# Substitutions in a minibinder against a DUF6673 domain-containing protein

The target was a DUF6673 domain-containing protein.

Target sequence: MAQPLSCGGGFMRPTEQCRGSTGGPHTRKEDIVMLTVLGKEIDFDVTSPADMQRYLDAEAAMQRAAASLPPDPNPAAMATMEGLRAYQDYLAAQCKLLTDFIDTAFGDGTCNALLGPKTSLSTLLDVMEALHDAISSQGVQYAQRFAAYKPNRATRRKAAK

Starting binder sequence: MSDEERIKRIRQKIAEDLEELKKINPEKYEEVLKKTNELYEEAEKSGKKFSILAMILIWQEFHGMLISILN

Predicted structure:
Amino acid sequence: MAQPLSCGGGFMRPTEQCRGSTGGPHTRKEDIVMLTVLGKEIDFDVTSPADMQRYLDAEAAMQRAAASLPPDPNPAAMATMEGLRAYQDYLAAQCKLLTDFIDTAFGDGTCNALLGPKTSLSTLLDVMEALHDAISSQGVQYAQRFAAYKPNRATRRKAAK
Amino acid sequence: MSDEERIKRIRQKIAEDLEELKKINPEKYEEVLKKTNELYEEAEKSGKKFSILAMILIWQEFHGMLISILN
Repeated sequence: MAQPLSCGGGFMRPTEQCRGSTGGPHTRKEDIVMLTVLGKEIDFDVTSPADMQRYLDAEAAMQRAAASLPPDPNPAAMATMEGLRAYQDYLAAQCKLLTDFIDTAFGDGTCNALLGPKTSLSTLLDVMEALHDAISSQGVQYAQRFAAYKPNRATRRKAAK
Repeated sequence: MSDEERIKRIRQKIAEDLEELKKINPEKYEEVLKKTNELYEEAEKSGKKFSILAMILIWQEFHGMLISILN
């Protein structure tokens, strides 16, 4: 009987995590840019150069690794032990690519935090979708804000009023 | 959910994000649309239809382009 370790994730809310200069009093929890994915919060901001660099590097690494994947399994071969073994190798390779991307782009341990220790291709794809839905939403929201600031003359649409 | 259903869903999400980008920044929309279609064409040339992994890689590149409009 294997039981995932159900640690309470709430302990990561201490304010003692002083990472260099304290900006202003505007760094409240509700004001920090986070992705909410499958009920968990991930510290990722599409306007952060460091976060975007990690994401882009992880994507490039994943693209390179994908070029070395074994061929897609032949469905007709699934009736043989050799075909089943090839399918298992293919599944493992895909799961590794996705796990490596997620943990590189969004931080070590992200896959485990979202899915626990057991992974499958189906749940990793669900995580990929949820992460990218959240990124899409964040990116569109910022693009709308920046479009409002583009005119050099009228900035009366400033949301801070 | 089958791979085909997931691929269709991801293509739908890309289309929806493109429609939002079109409203926000039509010039970037044209650029991103063109590159996204090139990615779809390259995936089709690889023989068999999109694998789910190929679709994920396209979606990742699409997000990279979408985010670049923030700079």

All structures and effects described here were obtained by computation, and none was measured experimentally.

## Helix 3 and the loop after helix 1

The first mutant changed binder leucine 53 to tyrosine, glutamine 60 to lysine and leucine 66 to phenylalanine, and performed about as well in silico as the starting design, which remained the parent. The binder docked differently. Position 53 left target Leu69, Gln94 and Leu97, and position 60 left the target site around Met62 and Phe101, while Phe66 reached target Met52.

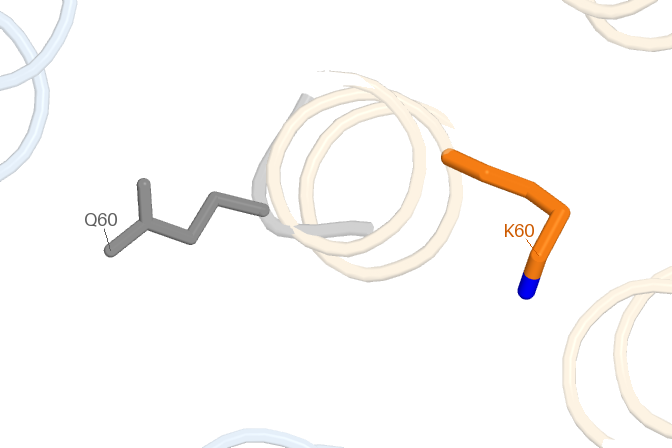
Glutamine 60 to lysine, with the old binder laid onto the new pose, the old side chain gray and the new one orange; target residues, blue in close-ups, are too distant to appear. Only one of the repeated predictions is pictured each time, with dashes for its possible hydrogen bonds; the description keeps to bonds found in a majority of the models.

Changing asparagine 25 to aspartate made no appreciable difference to the calculation and was not kept. Neither side chain at this binder loop position made lasting contact with the target.

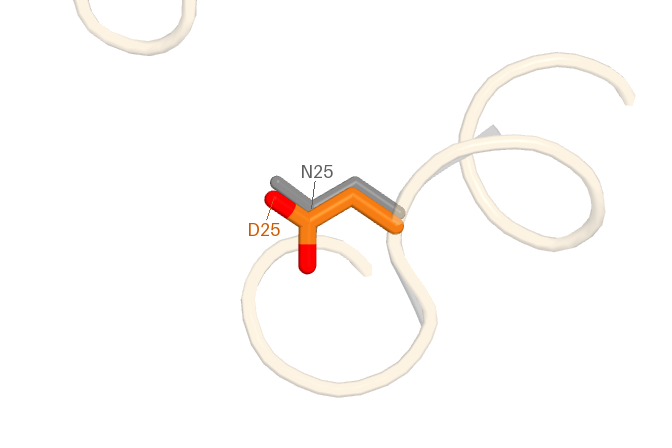
Asparagine 25 to aspartate, with no target residue near enough to draw.

The substitution of histidine 63 to leucine, in helix 3, was strongly favored by the calculation and gave the new parent. The histidine had hydrogen-bonded to target Ser136 and the backbone of His132, whereas leucine simply rested against both. Binder Trp59, Gln60 and Glu20 also gained contacts. A flexible, uncharged side chain may fit here better than a rigid imidazole ring, even at the cost of hydrogen bonds.

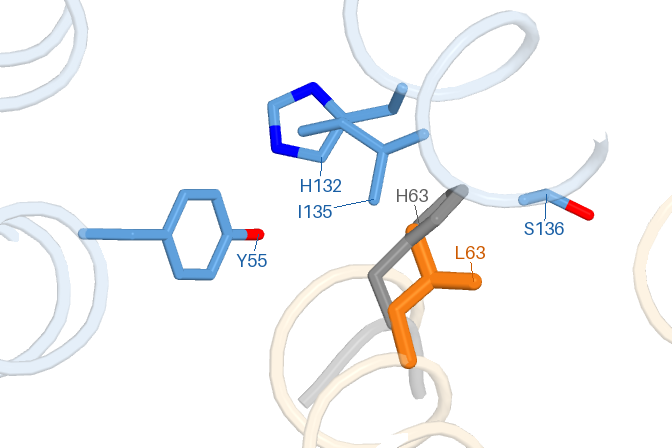
Histidine 63 to leucine, beside target Tyr55, His132, Ile135 and Ser136.

A mutant combining leucine 53 to methionine, glutamate 61 to arginine and leucine 70 to tyrosine far outperformed the parent in silico and replaced it. Binder Met53 exchanged target Leu97 for Leu69 and Gln94, and Tyr70 exchanged target Ala143 for Val46 and Gly139. Arg61 formed a salt bridge with target Glu59, replacing a like charge with an opposite one. This reversal plausibly helped, although its share of the gain was not isolated.

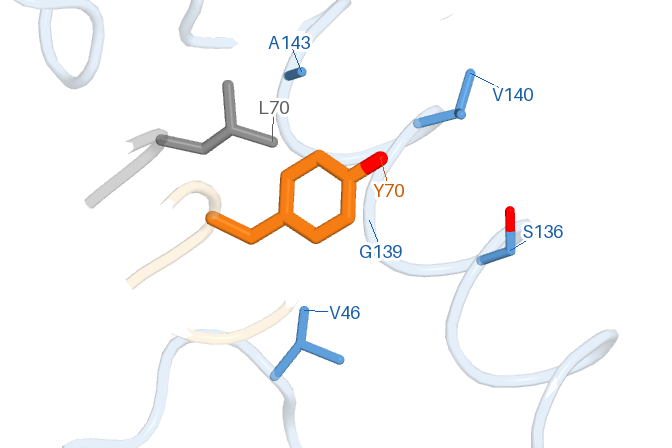
Leucine 70 to tyrosine, near target Val46, Gly139 and Ala143.

## Arg6, Asn25 and the first half of helix 3

Together, arginine 6 to serine, asparagine 25 to valine, isoleucine 52 to leucine and arginine 61 to glutamine were heavily disfavored by the calculation. The salt bridges from binder Arg6 to target Asp126 and Glu129 disappeared, as did that from Arg61 to target Glu59. Position 52 left target Leu125, and the binder adopted another pose, suggesting that the arginines had helped to orient it on this acidic surface.

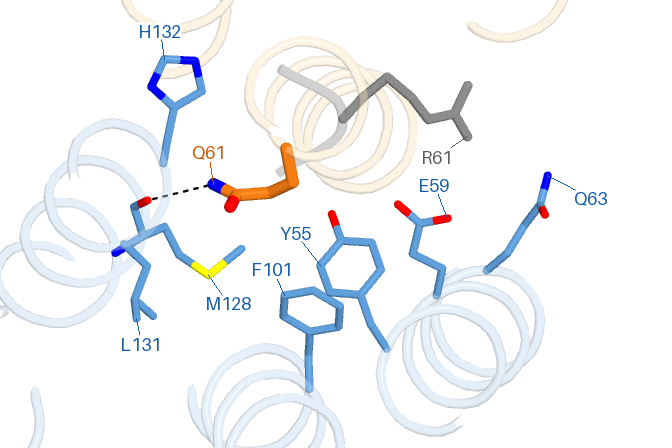
Arginine 61 to glutamine, with target Tyr55, Glu59, Met128 and His132.

On the current parent, asparagine 25 to aspartate underperformed in silico. Residue 25 still formed no stable contact, while binder Lys13 lost its hold on target Glu129 and His132. No direct interaction explained why a previously neutral substitution now carried a cost.

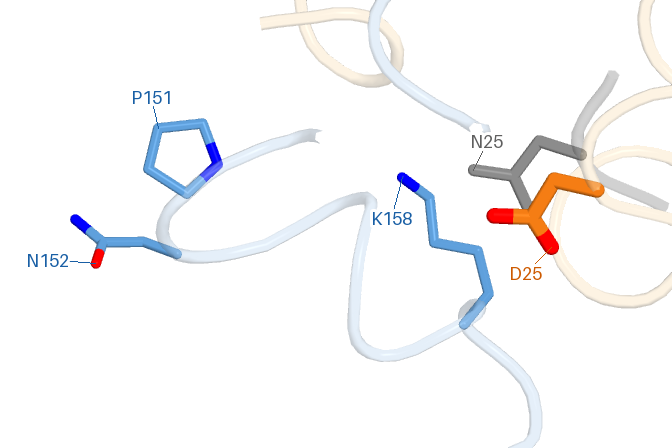
Asparagine 25 to aspartate, with target Pro151, Asn152 and Lys158.

The mutant carrying arginine 6 to tyrosine, isoleucine 56 to valine and leucine 57 to valine fell far below the parent in silico. Tyr6 still lay against target Leu125 but could not form arginine's salt bridges. Val56 traded target Leu125 for Met62, and Val57 no longer reached target Met62 or Ala66. The Arg61 salt bridge also broke, so both lost charge pairing and shorter side chains may have contributed.

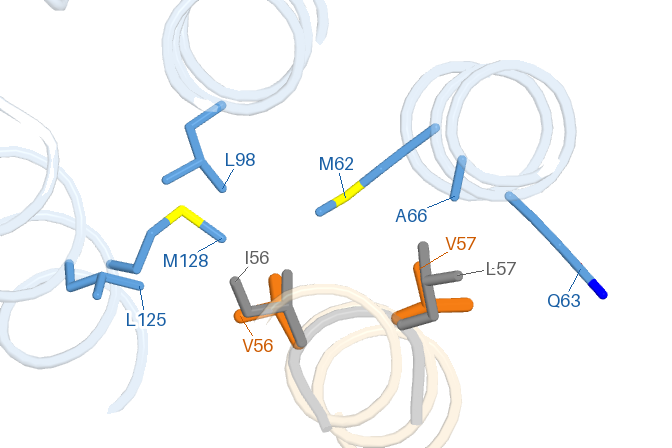
Leucine 57 to valine and isoleucine 56 to valine, among target Met62, Gln63, Ala66, Leu98 and Leu125.

## The middle of helix 3

Substituting glutamine 60 to valine, leucine 63 to glutamine and serine 68 to lysine left the computed result essentially unchanged, and the parent was retained. Val60 gave up target Met62 and Met128 but sat against Tyr55, Glu59 and Phe101. Binder Gln63 preserved leucine's packing and added hydrogen bonds to target His132 and Ser136, while Lys68 met target Leu56.

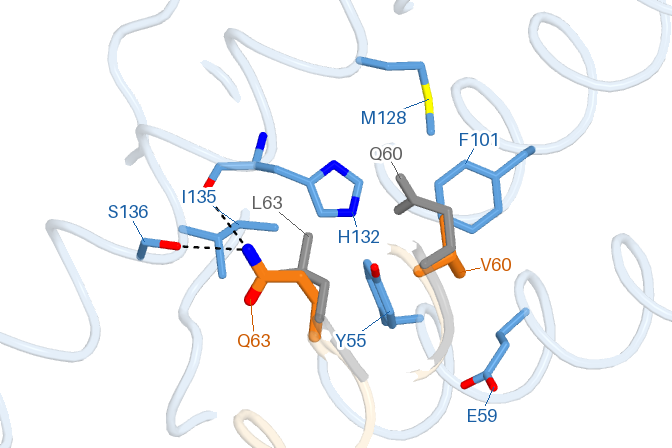
Glutamine 60 to valine and leucine 63 to glutamine, with target Tyr55, Phe101, His132 and Ser136.

A related set, glutamine 60 to aspartate, leucine 63 to glutamine and glycine 64 to alanine, was disfavored by the calculation. Binder Gln63 again contacted target His132 and Ile135, and Ala64 touched target Glu59. Asp60 hydrogen-bonded to target Tyr55 and His132 but placed a negative charge beside target Glu59 and the nonpolar Phe101, a likely though unproven source of the penalty.

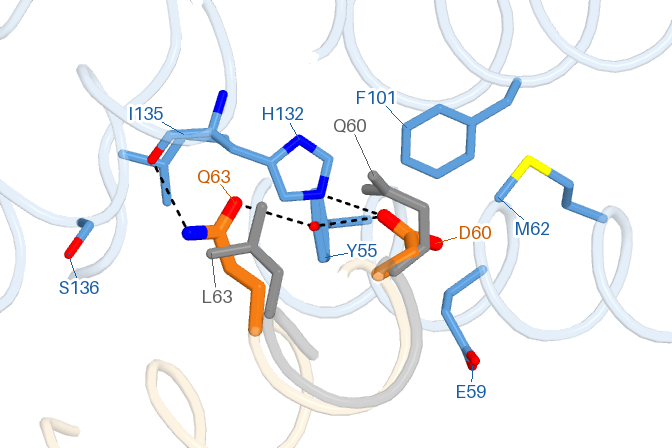
Glutamine 60 to aspartate and leucine 63 to glutamine, with target Tyr55, Glu59, Phe101 and His132.

With tryptophan 59 to glutamate, glutamine 60 to valine, arginine 61 to histidine and serine 68 to lysine, the binder greatly underperformed in silico. Trp59 had lain across target Met128, Glu129 and His132. In the mutant's different pose, His61 moved to target His132, Val60 disengaged, and binder Glu59 approached the like-charged target Glu59. Loss of the Arg61 salt bridge may have permitted this rearrangement.

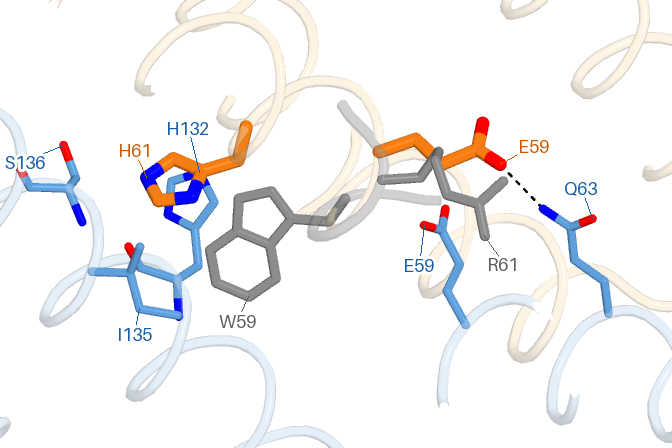
Tryptophan 59 to glutamate and arginine 61 to histidine, with the old binder laid onto the new pose near target Glu59, His132 and Ser136.

The combination of arginine 6 to serine, leucine 57 to histidine, arginine 61 to tyrosine and isoleucine 67 to methionine was disfavored by a wide computed margin. Both arginines' salt bridges were lost, and His57 retained only target Gln63. Met67 kept all of isoleucine's partners and added target Val46, so the contacts pointed to the other substitutions as likelier causes.

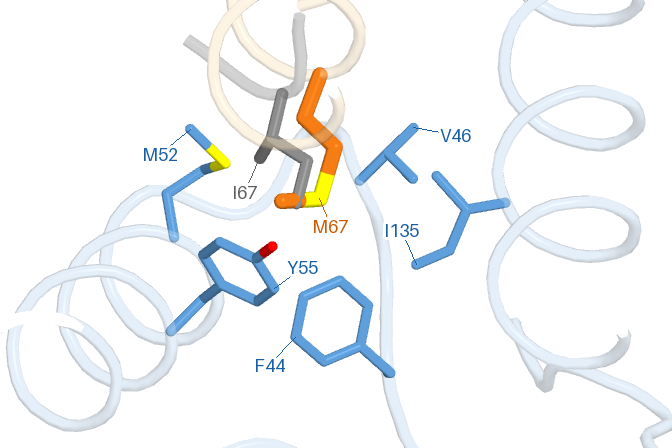
Isoleucine 67 to methionine, among target Phe44, Val46, Met52, Tyr55 and Ile135.

## The loop before helix 3 and the face of helix 1

Serine 51 to asparagine, a single loop substitution, underperformed the parent in silico. Serine had no regular partner, and asparagine only grazed target Asp72 and Tyr90. Binder Lys13 and Asp17 lost contact with target His132, but this had also happened in a neutral mutant, leaving the decline unexplained.

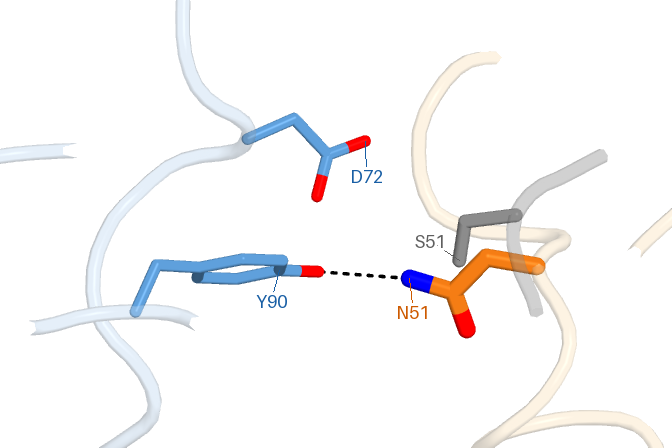
Serine 51 to asparagine, near target Asp72 and Tyr90.

Changing arginine 6 to leucine, lysine 13 to leucine, aspartate 17 to glutamate and glutamine 60 to proline was strongly disfavored by the calculation. Positions 6 and 13 lost their salt bridges to target Asp126, Glu129 and Asp133. Glu17 sat near the like-charged Asp133 instead of hydrogen-bonding to target His132 and Ser136. Pro60, which lacks a backbone amide hydrogen and may have strained helix 3, made only marginal contact, and the binder shifted.

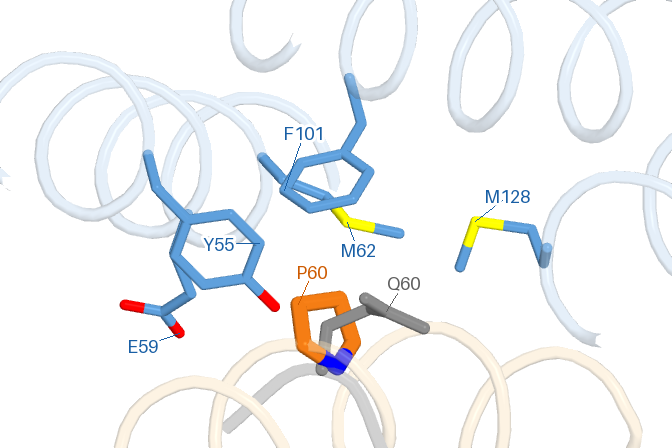
Glutamine 60 to proline, with target Tyr55, Glu59, Met62, Phe101 and Met128.

## The C-terminal end

The mutant bearing asparagine 25 to leucine, isoleucine 67 to threonine and tyrosine 70 to phenylalanine underperformed markedly in silico. Leu25 found no steady partner, and Phe70 left target Val46 for Tyr142, Ala143 and Phe146. Thr67 touched target Val46 and Met52 but lost Phe44, Tyr55 and Ile135, suggesting that it was too small and polar for this hydrophobic patch.

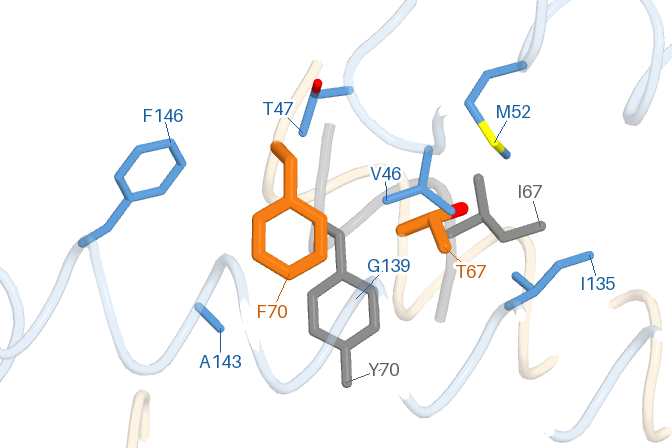
Tyrosine 70 to phenylalanine and isoleucine 67 to threonine, with target Val46, Met52, Ile135 and Phe146.

Aspartate 17 to methionine, tyrosine 70 to serine and asparagine 71 to tyrosine were, as a group, sharply disfavored by the calculation. Met17 replaced hydrogen bonds to target His132 and Ser136 with packing against Ser136 and Val140. Ser70 lost target Val46 and Gly139 and touched only Tyr142. Asn71 had hydrogen-bonded to the target backbone at Val46, Thr47 and Ser48, and Tyr71 kept only the first of these bonds.

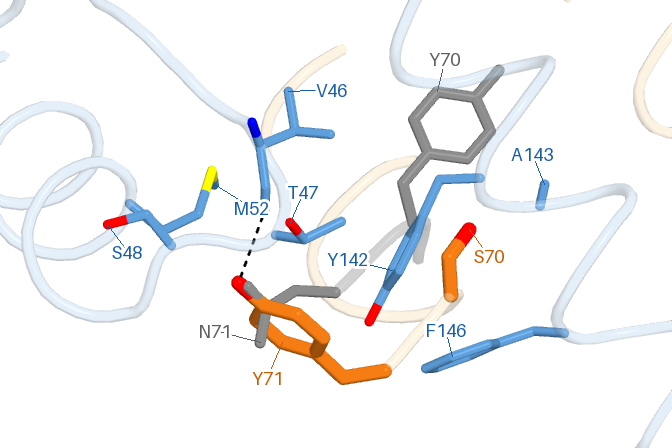
Asparagine 71 to tyrosine and tyrosine 70 to serine, with target Val46, Thr47, Ser48 and Tyr142.

## Along the contact face of helix 3

Combining tryptophan 59 to glutamate, glutamine 60 to valine, isoleucine 67 to methionine and serine 68 to methionine gave a mutant that outperformed the parent in silico and was carried forward. Binder Glu59 maintained a hydrogen bond to target His132, and Val60 lay against target Tyr55, Glu59 and Phe101. Met67 added target Val46, whereas Met68 only brushed target Met52. No single substitution could be credited. All but the last had appeared in strongly disfavored mutants that also removed Arg61, which shows how little a combination reveals about each member.

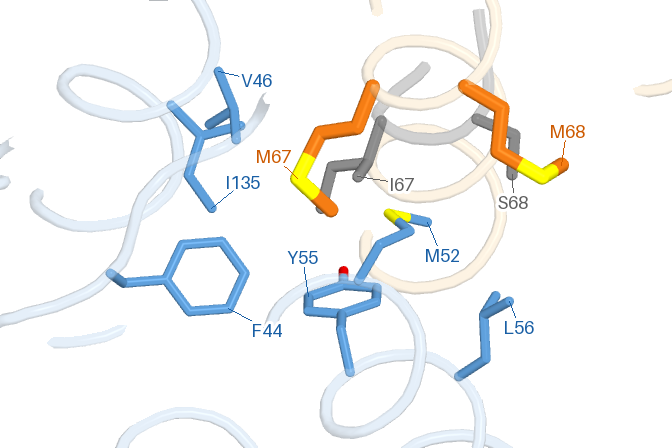
Isoleucine 67 to methionine and serine 68 to methionine, with target Phe44, Val46, Met52 and Leu56.

Against this parent, arginine 9 to glutamine, isoleucine 52 to methionine, leucine 57 to tyrosine and glutamate 59 to aspartate underperformed severely in silico. Position 9 lost its salt bridge to target Glu129, position 52 left target Leu125, and position 57 left target Met62, Gln63 and Ala66. The binder settled in another pose, with Asp59 near the like-charged target Glu59. Tyrosine may have been too bulky for leucine's site, but the trigger was not isolated.

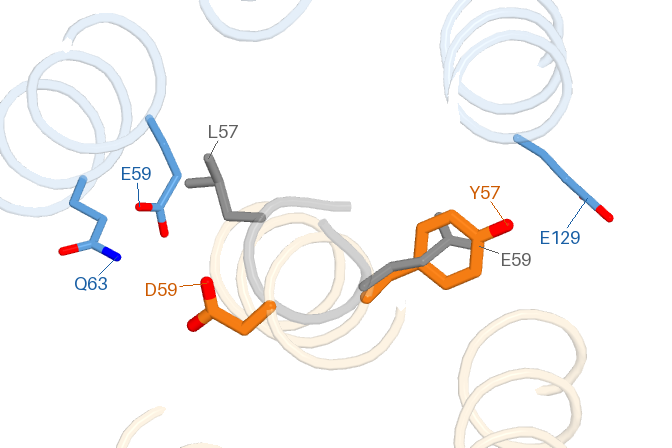
Leucine 57 to tyrosine and glutamate 59 to aspartate, with the old binder laid onto the new pose near target Glu59, Gln63 and Glu129.

Leucine 63 to methionine was neither favored nor disfavored by the calculation, so leucine stayed. Both contacted target His132 and Ile135, consistent with a site that accepts flexible, uncharged side chains of similar size.

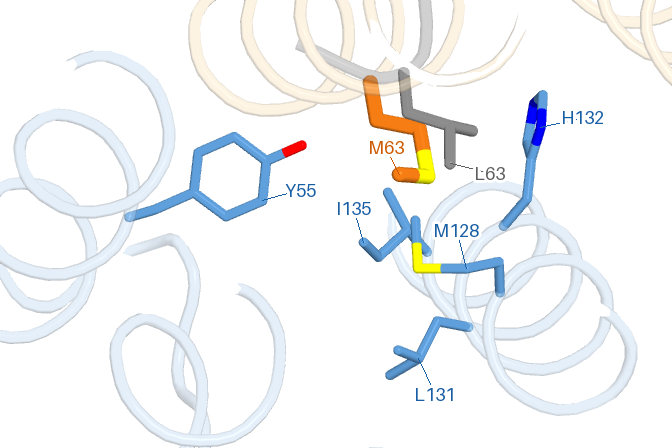
Leucine 63 to methionine, with target Tyr55, Met128, His132 and Ile135.

## The interface as a whole

The best design carried Met53, Glu59, Val60, Arg61, Leu63, Met67, Met68 and Tyr70. It far outperformed the starting design in silico, and its interface was predicted with confidence.

Final binder sequence: MSDEERIKRIRQKIAEDLEELKKINPEKYEEVLKKTNELYEEAEKSGKKFSIMAMILIEVRFLGMLMMIYN

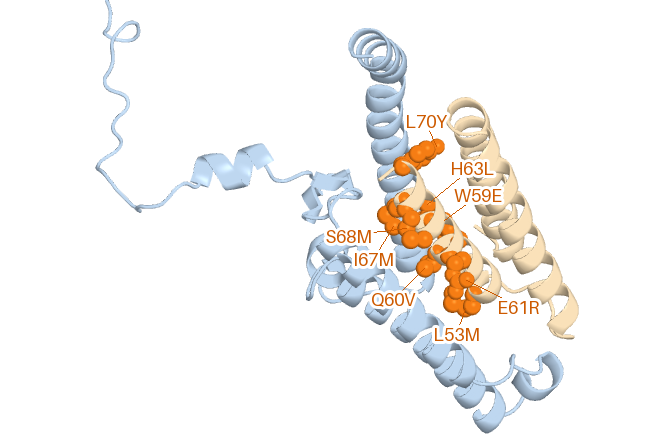
The final complex, with the target pale blue, the binder pale orange and side chains that differ from the start as orange spheres.

The predictions favored a largely nonpolar face on helix 3. Binder Ile52 and Ile56 covered target Leu125, Met53 reached target Leu69 and Leu98, and Leu57 met target Met62 and Ala66. Val60 lay by target Tyr55 and Phe101, Met67 occupied the patch around target Phe44 and Val46, and Tyr70 covered target Gly139. The clearest single gain came from leucine at position 63, where methionine served about equally well.

Around this face, the predictions favored positive side chains opposite the target's acids: binder Arg6, Arg9 and Lys13 against target Asp126, Glu129 and Asp133, and Arg61 against target Glu59. Binder Asp17 and Glu59 supplied hydrogen bonds to target His132. The calculation disfavored mutants that removed these positive charges, replaced Asp17, Leu57 or Tyr70, or placed aspartate or proline at position 60 or threonine at 67, although each of these cautions rests on substitutions made in combination.